The target is the phosphohistidine phosphatase SixA from Thiohalophilus.

Target sequence: MTDKQLWLLRHARADAGDKGMDDTDRPLSHDGRDQATRLGQWLAQQDLRPGLIVSSPAVRARQTTELICRALGVDLNHIRYDPGLYLASRNELLGIIEGMTLPNSSVMLVGHNPGLEELLGWLCPEPLPRTQEGQLLTTANLARIRIADNATPAEGSGQLIDLIRADELA

Starting nanobody sequence: QLQLVESGGGLVQAGGSMRLSCAASGTIDDYLVGWHRQAPGKQRELVAKILDGLTKYDDSVKGRFTISRDNTKNTVYLQMNSLKVEDTAVYYCAAVDTILETKYYWGQGTQVTVSS

The two are predicted to dock like this:
């Protein structure tokens, strides 16, 4: 029995956008680009690389993913985009995971709260690391979760390996 | 705090039509709003969702159900035509703020029962 890893990444901070702009087109803010770059650089320093990358097609998620891939030296053509990740609820995320053949190493899903945060809290038992403000998954936070191979994820069945917050990195 | 109230459910015969309404307590302009359903013994599943003019439907309801919104009334509708017994479920309205992404807001649900 081999374990698999599920990486949950909330996109970095986005601009609120101009009035009339489609939500899908809202880009990362300057601060958000710095967050994503720091996270990508940290992953490279740790020699941590996801096996499969699936991202929401929203511009803020795409830009987050591309900045991380550039820091890791991962070809941008290896990024998969799934419209189902766009503002997906927890149950929608579970459906995507259940329909996916996970690789032997890991899969990173890049998406949005509140669905990602709710999925993290559903998969992993308390206590979970929270900020002083009580937040679990803020922008550019990466949760790495160990799950059992060939099993449909169940409530409480995940083991949180770590939760990396871009704002806490040098 | 956004509140959502569903209405329009009830008993209908197979082949019939029904329209559900979801009234929001405030503006829903920047919200993705959807209808979900939960049949007995099953998990809650997406039926349809709408943001601006963009819609998505579960394959099981395509061509039969239509989601629409009226932002001047802060209301989202689900028109259900050609109803089948398997459409029997509690239908929930849900909304998420696309900018803040803080949490899903859920209504209490309305029962739809399709009899043969």
């Amino acid at each position: 029995m081999t374990d698999k890893q599920l990486w949950l990444l909330r996109h970095a901070r986005a601009d609120a956008g101009d009035k009339g702009m489609d939500d899908t087109d809202r880009p990362l803010s300057h601060d958000g680009r710095d967050q994503a770059t720091r996270l990508g650089q940290w992953l490279a320093q740790q020699d941590l690389r996801p096996g499969l990358i699936v991202s929401s097609p929203a511009v803020r998620a795409r830009q987050t993913t591309e900045l991380i891939c550039r820091a890791l030296g991962v070809d941008l053509n290896h990024i998969r985009y799934d419209p189902g990740l766009y503002l997906a609820s927890r149950n929608e995320l579970l459906g995507i995971i259940e329909g996916m053949t996970l690789p032997n190493s890991s899969v990173m899903l890049v998406g949005h709260n509140p669905g990602l945060e709710e999925l993290l809290g559903w998969l992993c038992p308390e206590p979970l690391p929270r900020t002083q403000e009580g937040q679990l998954l803020t922008t550019a936070n990466l949760a790495r979760i160990r799950i059992a191979d060939n099993a449909t994820p169940a409530e409480g069945s995940g083991q949180l390996i770590d939760l990396i917050r871009a704002d806490e990195l040098a | 705090q956004l509140q959502l109230v569903e209405s329009g459910g009830g008993l209908v015969q197979a082949g019939g039509s029904m329209r559900l309404s979801c009234a929001a307590s405030g503006t829903i302009d920047d919200y993705l709003v959807g209808w979900h359903r939960q049949a007995p013994g099953k998990q809650r599943e997406l039926v349809a969702k709408i943001l601006d003019g963009l819609t998505k439907y579960d394959d099981s309801v395509k061509g039969r159900f239509t989601i629409s919104r009226d932002n001047t009334k802060n209301t989202v509708y689900l028109q259900m035509n050609s109803l089948k017994v398997e459409d029997t479920a509690v239908y929930y309205c849900a909304a998420v703020d696309t900018i803040l992404e803080t949490k899903y807001y859920w209504g209490q649900g309305t029962q739809v029962t399709v009899s043969s």

Every structure and binding outcome we discuss is computed, with no measurement behind it.

## Trial 1: Thr98Tyr

We begin with Thr98Tyr in the binder's CDR3, numbering sequentially along each chain. The threonine hydrogen-bonds to target Asp23, rests against Leu87, and bonds through its backbone to Arg26. As a result of this edit, predicted affinity falls sharply. No reliable pose emerges; perhaps the ring is too bulky here.

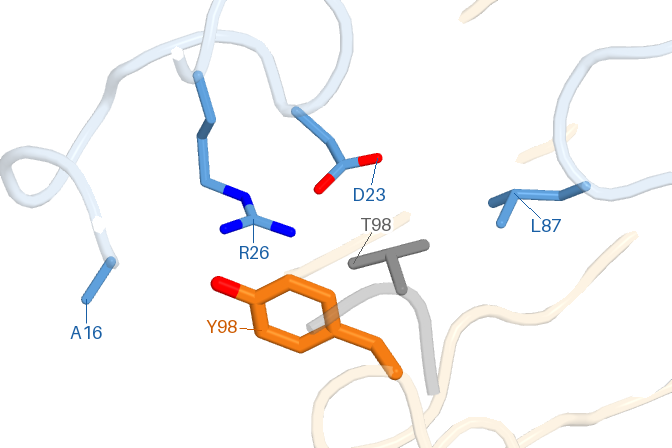
Thr98Tyr near target Asp23, Arg26 and Leu87, with the old side chain gray, the new orange and target residues blue. The close-ups each come from a single predicted structure, whose polar contacts are dashed; the text follows the consensus of the predictions, so the two can differ.

## Trial 2: Glu101Asn

Glu101Asn replaces a CDR3 glutamate that forms salt bridges with target Arg10 and Arg60 and hydrogen-bonds to His11, His112 and the Asn113 backbone. Of the two, the variant and our reference (still the starting design), the better predicted binder is by far the reference. The variant cannot be placed confidently, plausibly because a neutral amide cannot balance those arginines.

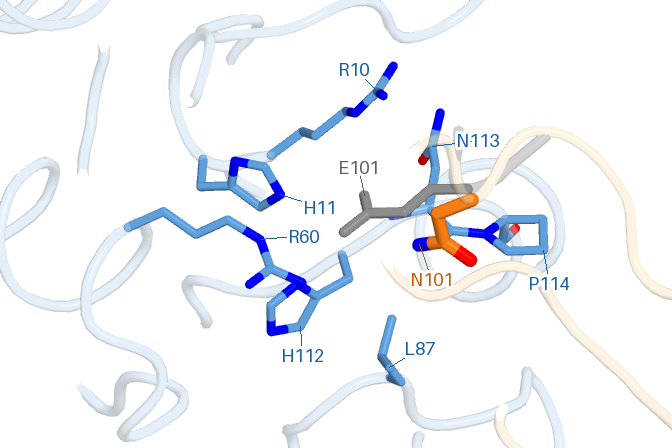
Glu101Asn, overlaid on the reference pose, among target Arg10, His11, Arg60 and His112.

## Trial 3: Tyr104Val

Tyr104, in CDR3, lies against target Pro114. If we introduce Tyr104Val, we see looser predicted binding. The new pose is uncertain, but valine may be too short to cover the proline.

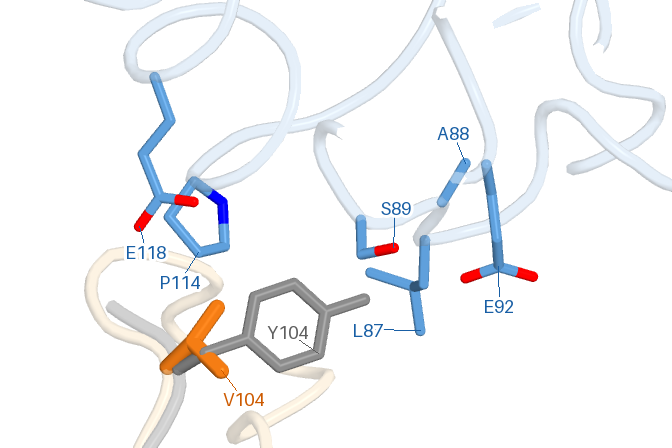
Tyr104Val, overlaid on the reference pose, near target Ser89 and Pro114.

## Trial 4: Glu101Thr

Glu101Thr returns us to the glutamate among the target's arginines and histidines. The expected effect is much weaker binding. We have no dependable pose, though threonine presumably lacks both the charge and the reach.

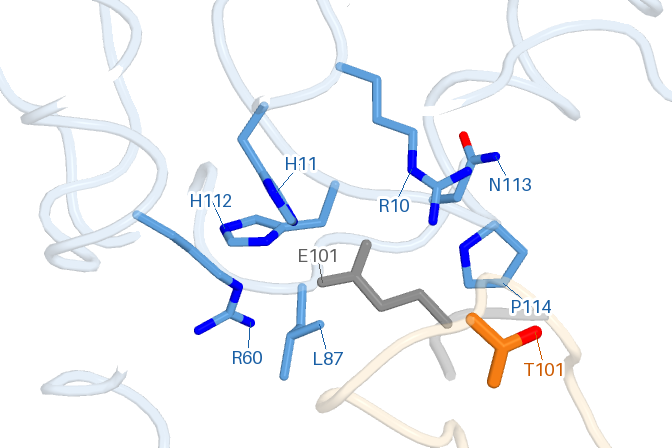
Glu101Thr, overlaid on the reference pose, among target Arg10, His11, Arg60 and His112.

## Trial 5: Leu51Arg

In CDR2, Leu51Arg replaces a leucine touching target Asp23 and Tyr86. As a result, predicted affinity rises greatly, and this variant becomes the reference. The arginine forms a salt bridge with Asp23, and probably suits this acidic edge better. Nearby, binder Asp52 gains contact with target Asp22 and the Asp23 backbone, while binder Leu54 meets target Tyr86.

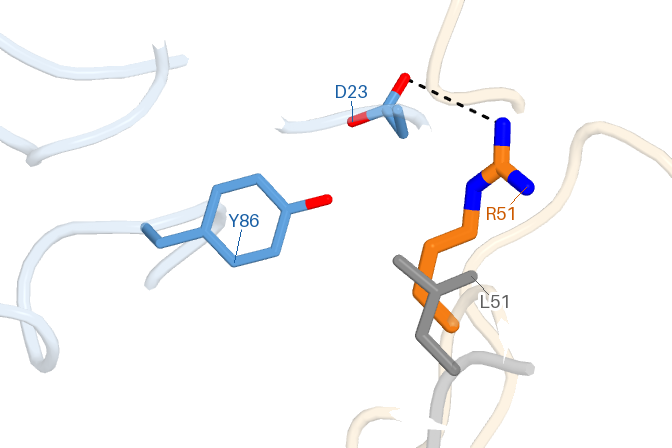
Leu51Arg beside target Asp23 and Tyr86.

## Trial 6: Ile99His

Ile99His changes a CDR3 residue that leans on target Arg26. Between reference and variant, the better predicted binder is the reference. Histidine keeps that contact and adds a hydrogen bond. Elsewhere, new packing appears, but bonds to target Asn91 and Leu87 disappear, as does the Asp23 salt bridge. These mixed changes leave the cause unclear.

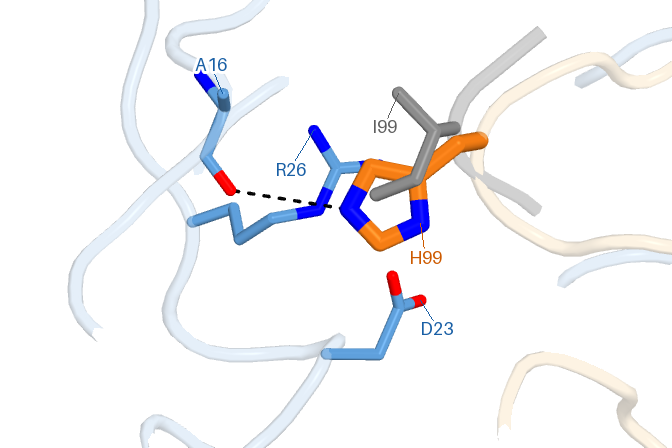
Ile99His near target Ala16, Asp23 and Arg26.

## Trial 7: Glu101Asp

Binder Glu101 still bridges target Arg10 and Arg60. If we introduce Glu101Asp, keeping the charge on a shorter side chain, we see far looser modelled binding. No convincing pose is found. Charge alone seems insufficient: the carboxylate probably needs glutamate's full length to reach its partners.

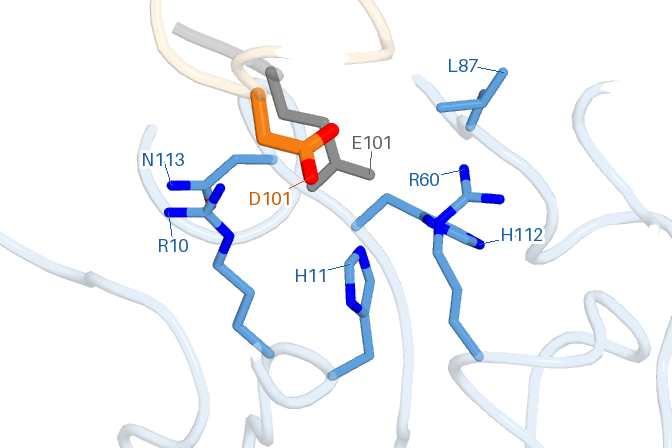
Glu101Asp, overlaid on the reference pose, among target Arg10, His11, Arg60 and His112.

## Trial 8: Leu54Phe

Leu54Phe alters the CDR2 leucine resting on target Tyr86. The predicted effect is stronger binding, so we carry it forward with Arg51. The ring keeps Tyr86 and also reaches target Thr24 and Pro83, a broader fit that may explain the gain. The bonds lost with Ile99His vanish here too, suggesting that even the Asp23 salt bridge is dispensable.

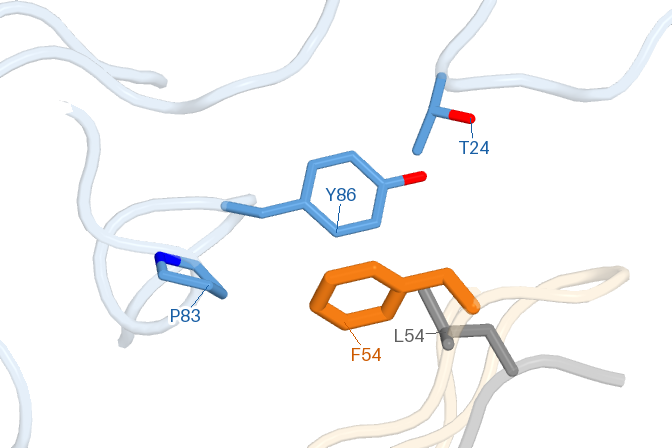
Leu54Phe beside target Thr24, Pro83 and Tyr86.

## Trial 9: Asp52Asn

Asp52Asn neutralizes a CDR2 aspartate that touches the like-charged target Asp22 and hydrogen-bonds to the Asp23 backbone. As a result, computed affinity drops steeply. Asparagine only grazes Asp22 and loses the backbone bond, while binder Lys49 and Arg51 lose contacts with target Gly84 and Tyr86, respectively. Despite the apparent repulsion, the aspartate may hold this loop in place.

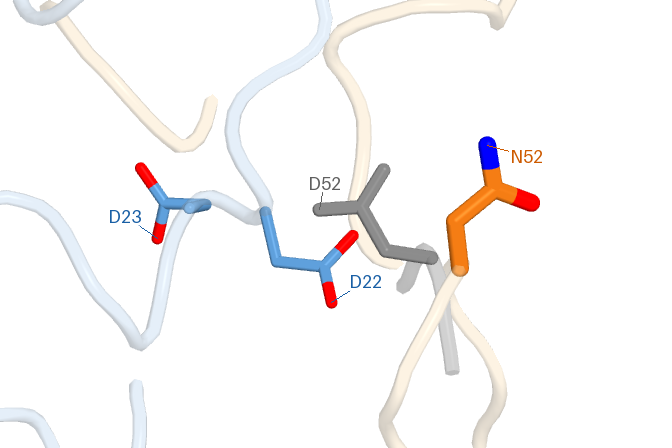
Asp52Asn beside target Asp22 and Asp23.

## Trial 10: Arg51Leu

Arg51Leu restores the binder's original leucine where arginine now lies against target Asp23 and Tyr86. Of the two designs, the reference is predicted to bind much better. Leucine touches only Asp23; binder Phe54 also leaves target Thr24, and the bond to target Gly84 goes. Even without its salt bridge, arginine appears to support its neighbours in this design.

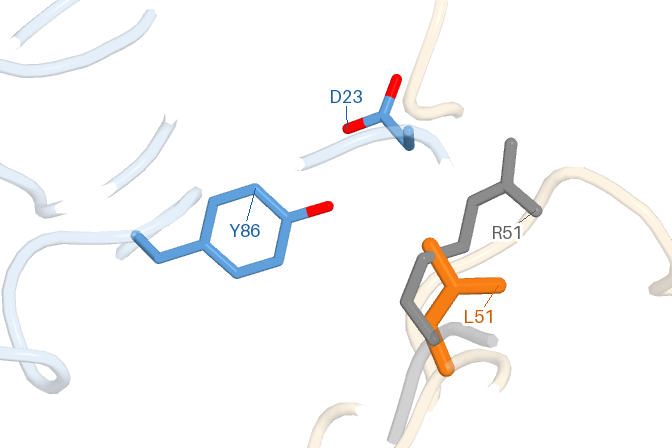
Arg51Leu beside target Asp23 and Tyr86.

## Trial 11: Tyr104Met

Binder Tyr104 now hydrogen-bonds to the backbone of target Leu87 and Ser89 and nestles against Ala88, Ser89 and Pro114. If we introduce Tyr104Met, we see much looser predicted binding. Methionine retains only the packing with Ser89, probably because a flexible chain replaces neither the ring nor its hydroxyl.

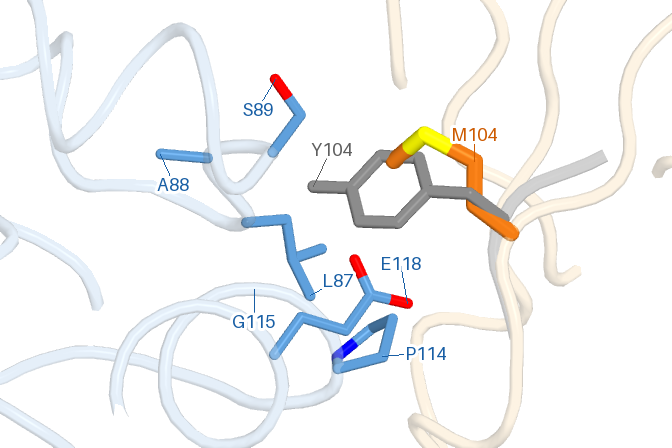
Tyr104Met near target Leu87, Ala88, Ser89 and Pro114.

## Trial 12: Thr98Ser

Thr98Ser removes a methyl group from the CDR3 residue contacting target Asp23, Arg26 and Leu87. The expected effect is stronger binding, and Ser98 joins Arg51 and Phe54 in the reference. Serine preserves the hydrogen bonds to Asp23 and Arg26 but gives up Leu87. No new contact explains the gain; a smaller residue may simply fit more easily.

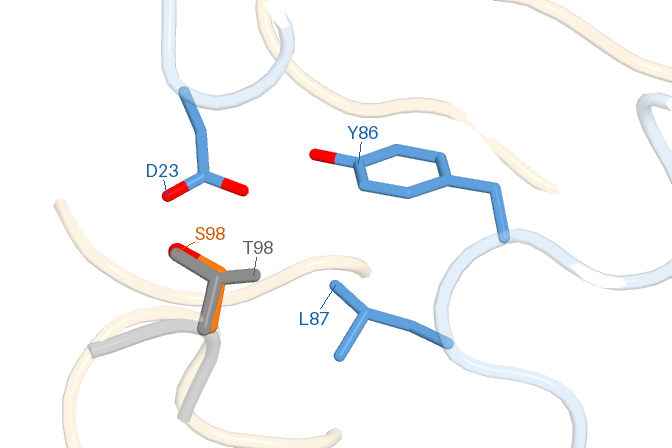
Thr98Ser near target Asp23, Tyr86 and Leu87.

## Trial 13: Phe54Leu

Phe54Leu takes away the binder ring spanning target Thr24, Pro83 and Tyr86. As a result, predicted affinity decreases. Leucine reaches only Tyr86, supporting the idea that the ring's wider coverage matters.

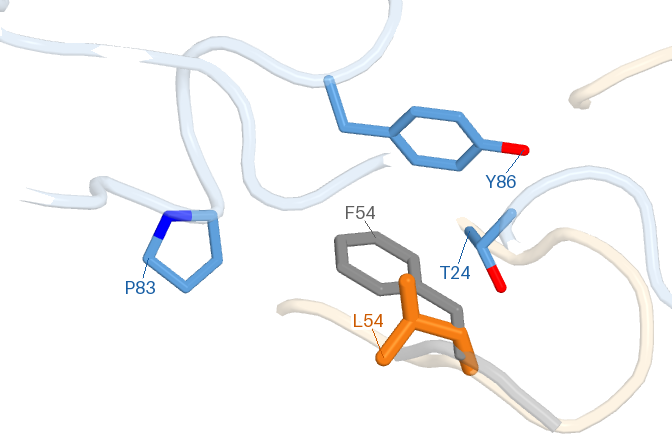
Phe54Leu beside target Thr24, Pro83 and Tyr86.

## Trial 14: Arg51Leu

Arg51Leu comes up again, now with Ser98 in the binder and the arginine still against target Asp23 and Tyr86. Of the two designs, neither is clearly the better predicted binder, so the reference stays. Leucine again loses Tyr86, but this time its neighbours keep hold of target Thr24 and Gly84. Arginine's value apparently depends on the rest of the binder.

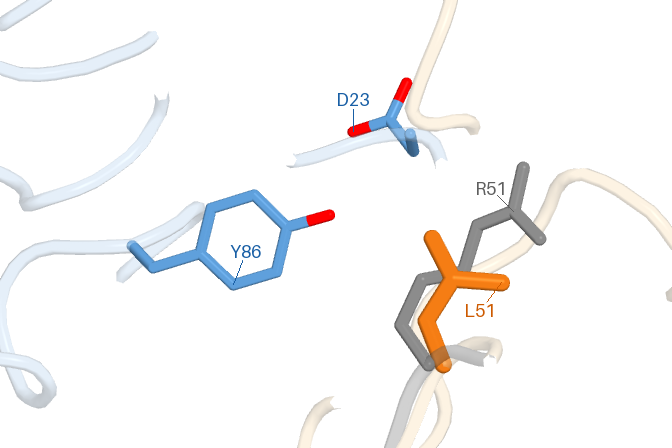
Arg51Leu next to target Asp23 and Tyr86.

## Trial 15: Val96Tyr

Val96, in CDR3, sits against target Pro114. If we introduce Val96Tyr, we see far looser computed binding. Tyrosine hydrogen-bonds to target Arg10 and touches Asn113 and Pro114, but the pose shifts. Binder Leu32 leaves target Tyr86, and framework His36 and Leu46 leave target Glu92. The added bulk probably pushes the binder out of position.

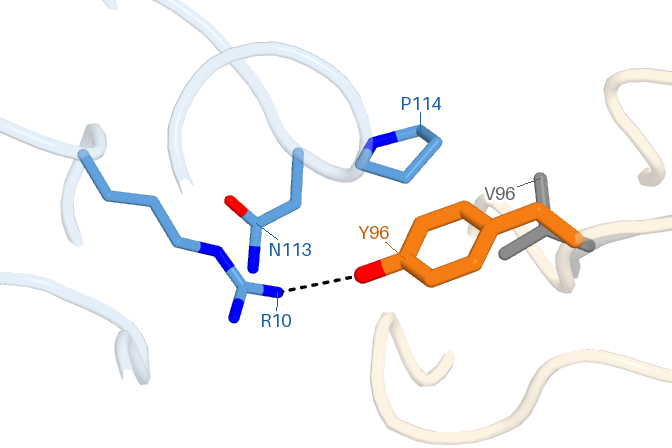
Val96Tyr near target Arg10, Asn113 and Pro114, with the old binder overlaid on the new pose.

## Trial 16: Tyr104Leu

Tyr104Leu replaces the CDR3 tyrosine that covers target Pro114 and bonds to the Leu87 and Ser89 backbone, and now to Glu92 as well. The predicted effect is much weaker binding. Leucine merely brushes Ser89 and Pro114, suggesting that hydrophobicity alone cannot do tyrosine's job.

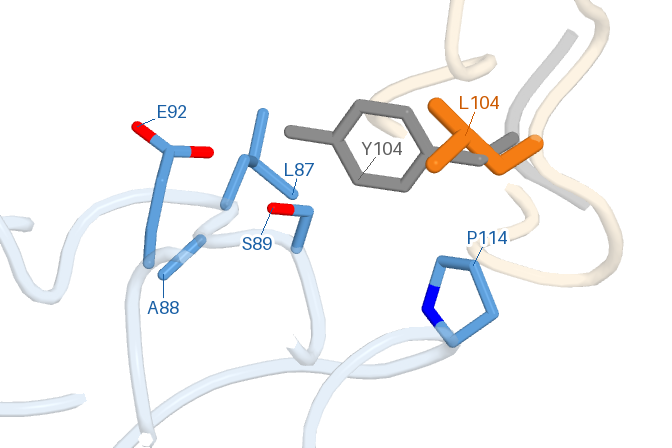
Tyr104Leu near target Leu87, Ser89, Glu92 and Pro114.

## What SixA wants from a binder

Our best design carries Leu51Arg, Leu54Phe and Thr98Ser, and is predicted to bind far better than the start.

Final sequence: QLQLVESGGGLVQAGGSMRLSCAASGTIDDYLVGWHRQAPGKQRELVAKIRDGFTKYDDSVKGRFTISRDNTKNTVYLQMNSLKVEDTAVYYCAAVDSILETKYYWGQGTQVTVSS

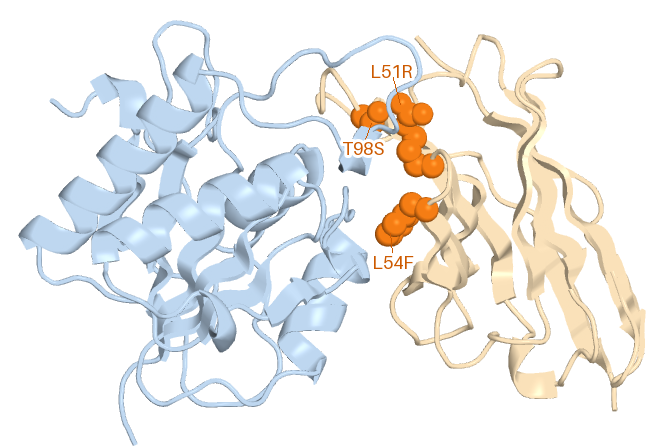
The final complex, with the target pale blue, the binder pale orange and the changed side chains as orange spheres.

In CDR3, the predictions favor glutamate at 101, with the charge and length to reach target Arg10 and Arg60. They favor tyrosine at 104, combining packing against target Pro114 with hydrogen bonds, and small residues at 96 and 98: valine and serine, respectively.

In CDR2, they favor phenylalanine at 54, across target Thr24, Pro83 and Tyr86, and aspartate at 52, despite its acidic neighbour on the target. Arginine suits position 51, beside target Asp23, although leucine does about as well in the final design.

They argue against shortening or neutralizing binder Glu101, neutralizing Asp52, making Tyr104 aliphatic, replacing Ile99 with histidine, or crowding positions 96 and 98 with tyrosine.